Side-chain edits in a nanobody designed against a DUF6922 protein

The target was a bacterial DUF6922 domain-containing protein: MQSNLPKNLNKYFWDTNISNLSLEKNSTYIIERLLELGDLNELEWLNKNYSKEQISKILQSSRRISPKTGNFFSIYYGIPKESLVCMKKHSI

The starting nanobody, numbered sequentially along its chain, was: QVQLQESGGGLVQPGGSLRLSCAASGDVSSINSVGWYRQSPGKQRELVATINTRGETYHVYSVKGRFTISRENAKNAWYLQMNSLKPEDTGVYYCHAVLTTFPFSWGQGTQVTVSS

All structures and binding outcomes here were computed predictions rather than experimental measurements.

The first variant, S33A in CDR1, was strongly disfavored by the calculation relative to the starting design, our initial baseline. The serine had rested against target Y76 and hydrogen-bonded to its backbone. With alanine, the nanobody could not be placed reliably, which suggested that the hydroxyl helped anchor it.

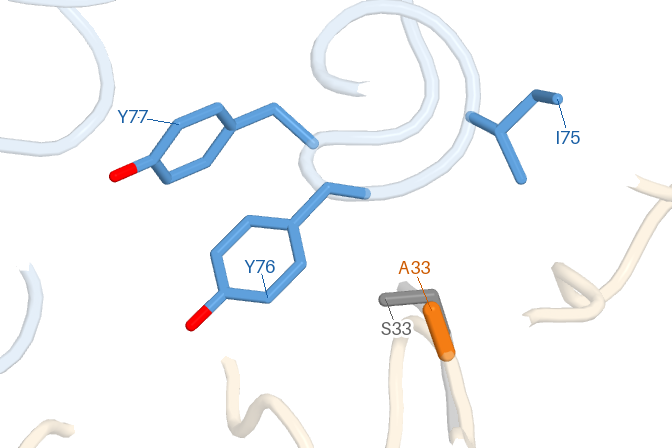
S33A beside target I75, Y76 and Y77, with the old side chain gray, the new one orange and target residues blue. Throughout, dashed lines are the polar contacts of just the one model drawn; only those that persist from model to model count as bonds in the text.

L99Q, in CDR3, was expected to enhance affinity greatly. Both leucine and glutamine only grazed target K52. Elsewhere, binder E56 gained packing against target I75, while binder F104 and W106 lost their contacts with target E44. These changes did not readily explain the gain, though a polar residue may have suited the interface edge better. This variant became the baseline.

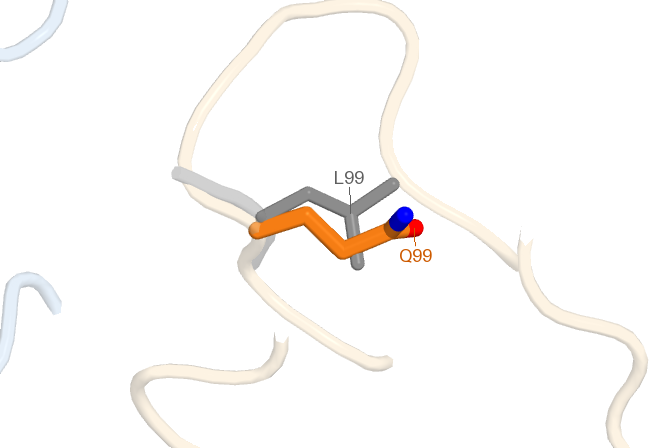
L99Q, with no target residue near enough to draw.

V34M, in CDR1, was predicted to be neutral. Neither valine nor the longer methionine made a persistent contact with the target, and the baseline kept valine.

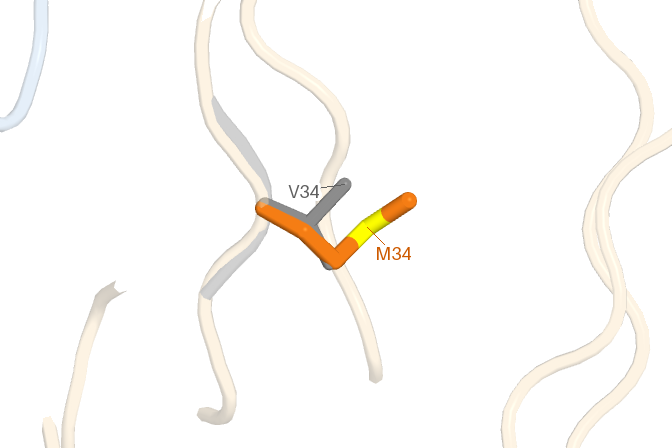
V34M, with no target residue within drawing range.

The CDR2 pair I51V and N52Y was computed to be highly unfavorable. Binder I51 had only brushed target I75, whereas binder N52 had packed against it, and the variant had no dependable pose. A bulky tyrosine may have crowded that surface, but the two edits could not be judged separately.

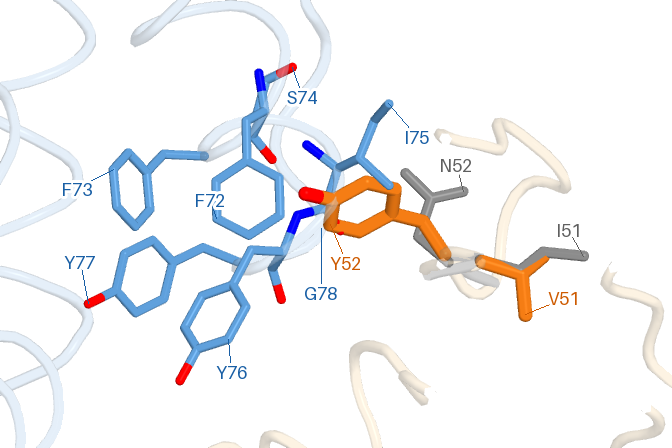
I51V and N52Y laid onto the earlier design's pose, with target residues F72 through G78.

Q99Y was predicted to be strongly deleterious. Tyrosine gave up the glutamine's faint contact with target K52. Binder F104 and W106 recovered their contacts with target E44, but binder F102 lost its packing on target N47 and K48. The ring may therefore have acted indirectly, by shifting CDR3, and glutamine stayed.

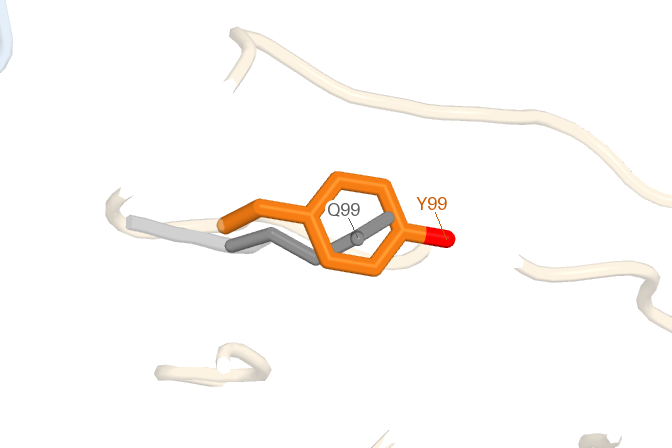
Q99Y, with no target residue close enough to appear.

Further along CDR3, F104V was expected to reduce affinity sharply. Phenylalanine had lain against target N47, while valine only skimmed target N47 and Y76. Binder H96 gained packing on target Y76, but binder F102 came away from target K48. Valine was probably too short to fill the space left by the ring.

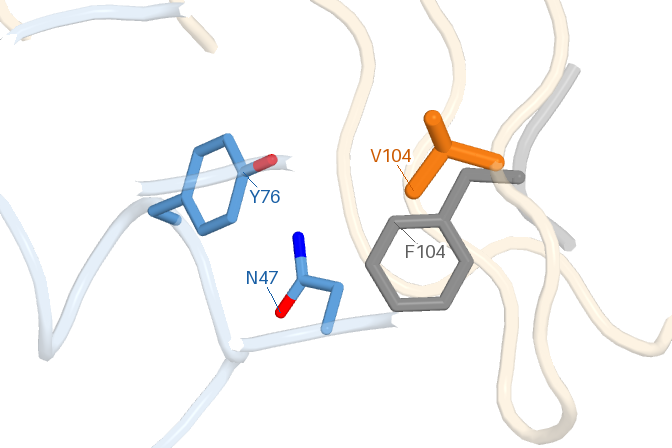
F104V with target N47 and Y76.

I51R was predicted to be neutral. Arginine, like isoleucine, made only glancing contact with target I75, so the interface seemed to depend little on this side chain. The edit was not kept.

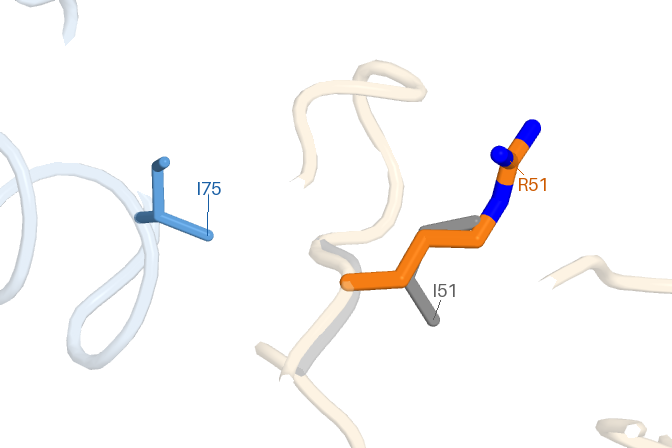
I51R with target I75.

R54L, in CDR2, was neither favored nor disfavored by the calculation. Arginine had formed a salt bridge with target E82, and leucine found no lasting partner, although binder N32 gained a hydrogen bond to target K52. Either that bond compensated or the bridge was worth little, as is common for charges exposed to water. The baseline was unchanged.

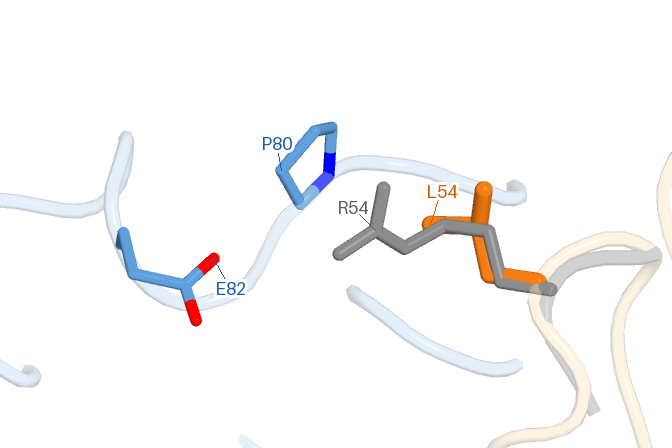
R54L with target P80 and E82.

N52A in CDR2, together with T100N in CDR3, was predicted to be beneficial. Alanine packed against target I75, as asparagine had, and binder position 100 stayed in marginal contact with target K52. The contacts thus offered no clear reason for the gain, and this variant alone could not assign it to either edit. Both joined L99Q in the baseline.

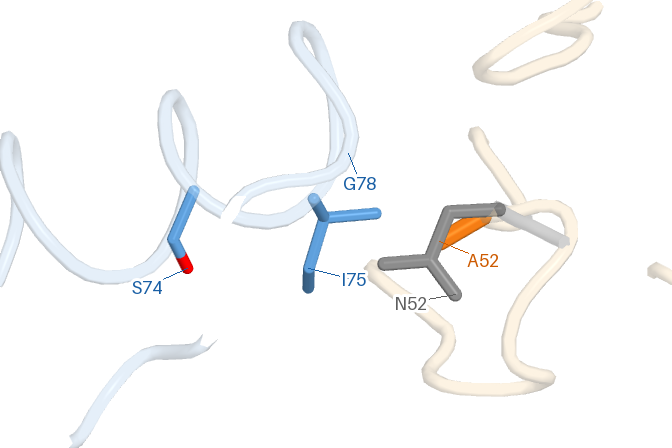
N52A with target S74, I75 and G78.

On this new baseline, S33A was computed to be very unfavorable. Alanine still packed against target Y76, but the hydrogen bond to its backbone was gone, and a new one between binder W106 and target E44 did not make up the difference. Because serine and alanine differ only by a hydroxyl, this pointed to the backbone bond as the valuable interaction.

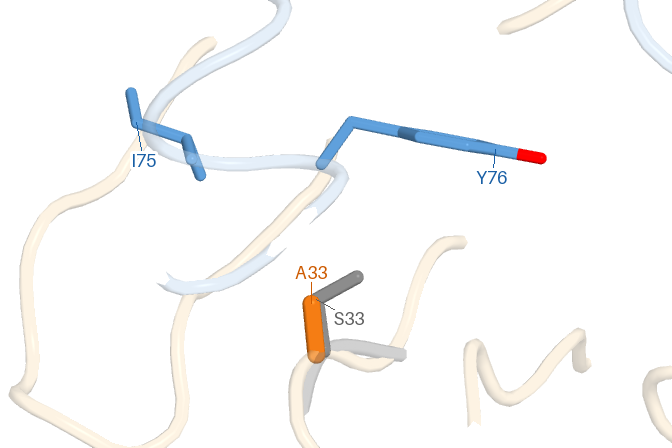
S33A with target I75 and Y76.

Combining S33D with F102H was strongly disfavored by the calculation. In the baseline, binder S33 bonded to target Y76, and binder F102 lay across target E44, N47 and K48. No reliable arrangement emerged for the variant. Charged aspartate cannot donate a hydrogen bond as serine does, and histidine is more polar than phenylalanine, so either edit could have been responsible.

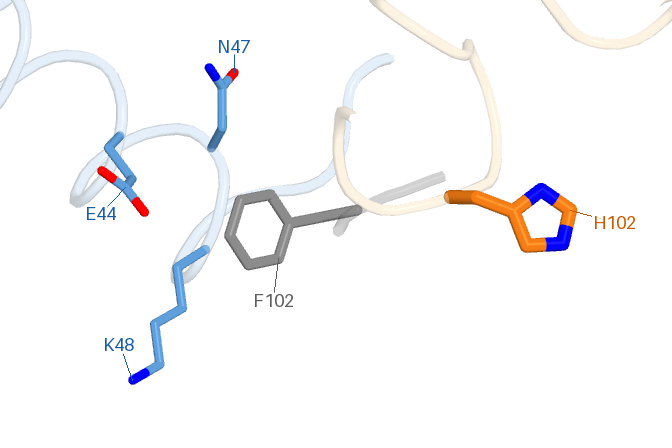
F102H laid onto the earlier design's pose, with target E44, N47 and K48.

E56D with F104Y was predicted to be neutral. The shorter acid remained against target I75 and added a salt bridge to target K81, while tyrosine preserved the packing on target N47. Binder V98 also picked up target Y77. The extra contacts brought no clear computed advantage, and neither edit was carried forward.

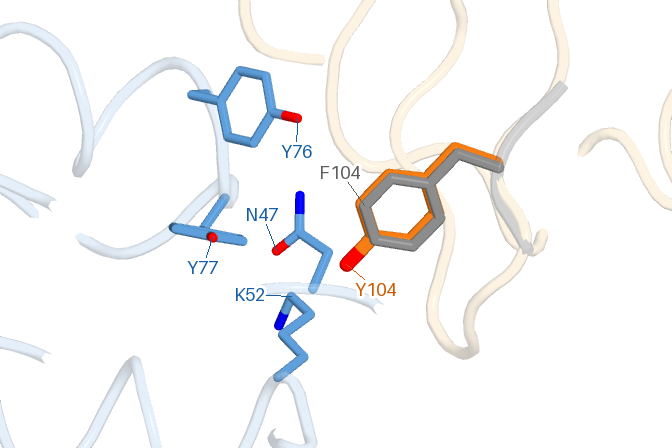
F104Y with target N47, K52, Y76 and Y77.

S33K with R54Y was expected to reduce affinity substantially. The serine had held the backbone of target Y76, and the arginine, in this baseline, had leaned on target P80. The variant's placement was too uncertain to interpret. A long lysine plausibly fitted poorly where serine had sat, though the tyrosine may also have contributed.

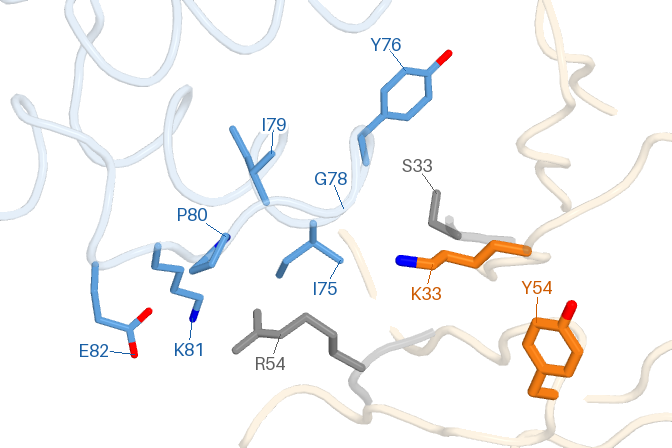
S33K and R54Y with target I75, Y76 and G78 through E82.

A52N and Q99L, which restored two starting residues, were together computed to be highly unfavorable. Asparagine kept the packing on target I75, but leucine lost the light contact with target K52, and binder F102 withdrew from target E44 and K48. This recalled Q99Y, where replacing glutamine had also coincided with poorer F102 packing.

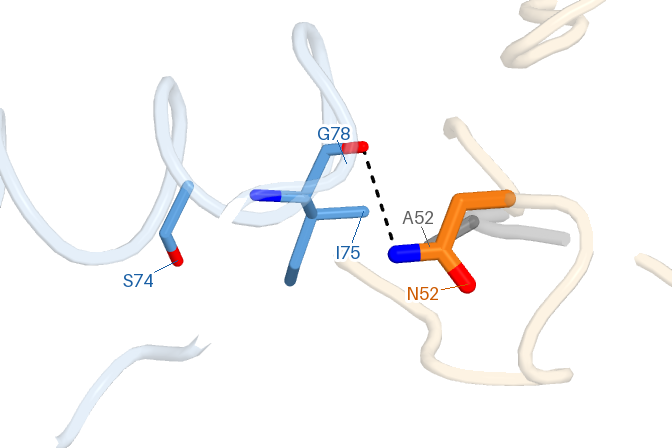
A52N with target S74, I75 and G78.

F104Y alone was neither favored nor disfavored by the calculation. The ring still met target N47, although binder W106 lost its packing on target L40. Set beside F104V, this suggested that the position needed a large ring and tolerated an added hydroxyl. Phenylalanine was retained.

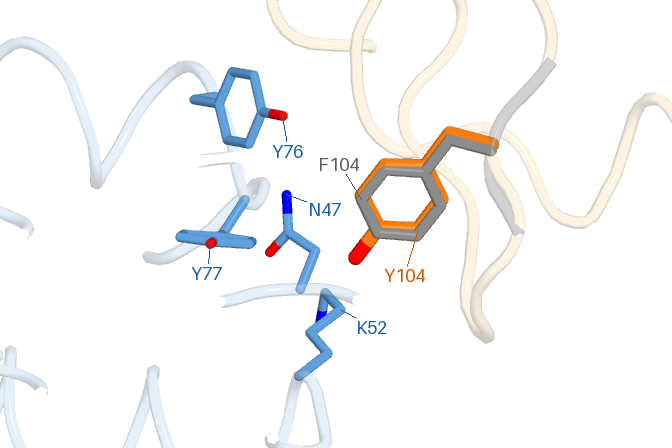
F104Y with target N47, K52, Y76 and Y77.

I51P in CDR2, with V98I in CDR3, was predicted to be strongly deleterious. Binder I51 had scarcely reached target I75, while binder V98 had packed against target Y76, and the variant could not be positioned with confidence. Proline may have distorted the backbone of CDR2, or the isoleucine at 98 may have crowded target Y76. Neither edit was kept.

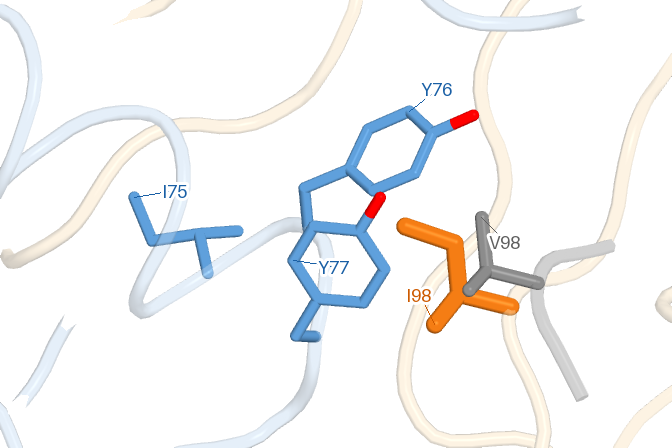
V98I with target I75, Y76 and Y77.

A52N alone was predicted to be neutral, so alanine stayed. Both residues packed against target I75, and binder E56 gained a salt bridge to target K81. If position 52 mattered so little in this exchange, then T100N probably supplied the gain when paired with N52A, and Q99L probably caused the loss when paired with A52N.

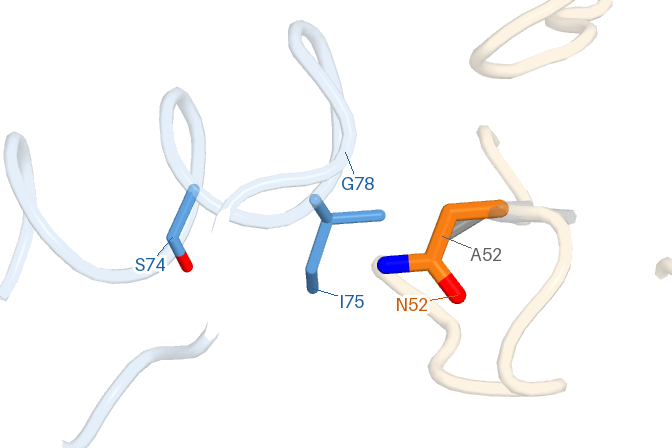
A52N with target S74, I75 and G78.

The best design carried N52A, L99Q and T100N. It was strongly favored over the start by the calculation, and its interface was modelled with confidence. Its sequence was: QVQLQESGGGLVQPGGSLRLSCAASGDVSSINSVGWYRQSPGKQRELVATIATRGETYHVYSVKGRFTISRENAKNAWYLQMNSLKPEDTGVYYCHAVQNTFPFSWGQGTQVTVSS

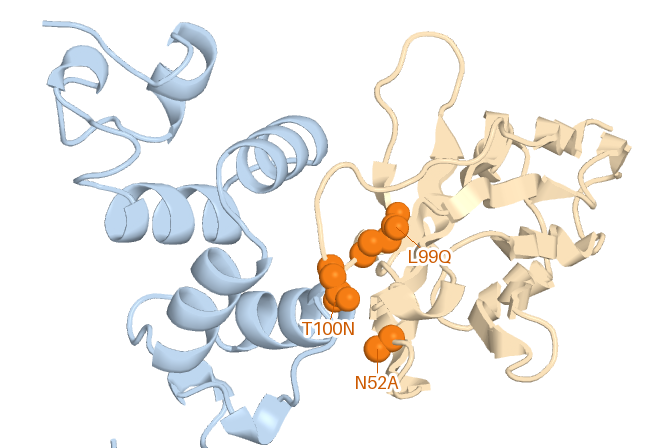
The final complex, with the target pale blue, the binder pale orange and side chains that differ from the start as orange spheres.

So what did this target want? The predictions favored serine at binder position 33, bonded to the backbone of target Y76, with binder H96 and V98 packed against that same residue. They favored aromatic rings on the helix bearing target E44, N47 and K48: phenylalanine at binder position 102, which was never edited alone, and phenylalanine or tyrosine at 104. Binder Y37, R45 and W106 covered target L40, while binder L47, T50 and Y58 covered target F72, although no edit tested these.

At the edge, the predictions favored glutamine at binder position 99 and probably asparagine at 100, and accepted alanine or asparagine at 52, against target I75. Salt bridges to target K81 or E82 appeared dispensable. The changes to avoid, by these calculations, were removing the hydroxyl at 33, shrinking the ring at 104 to valine, and placing leucine or tyrosine at 99.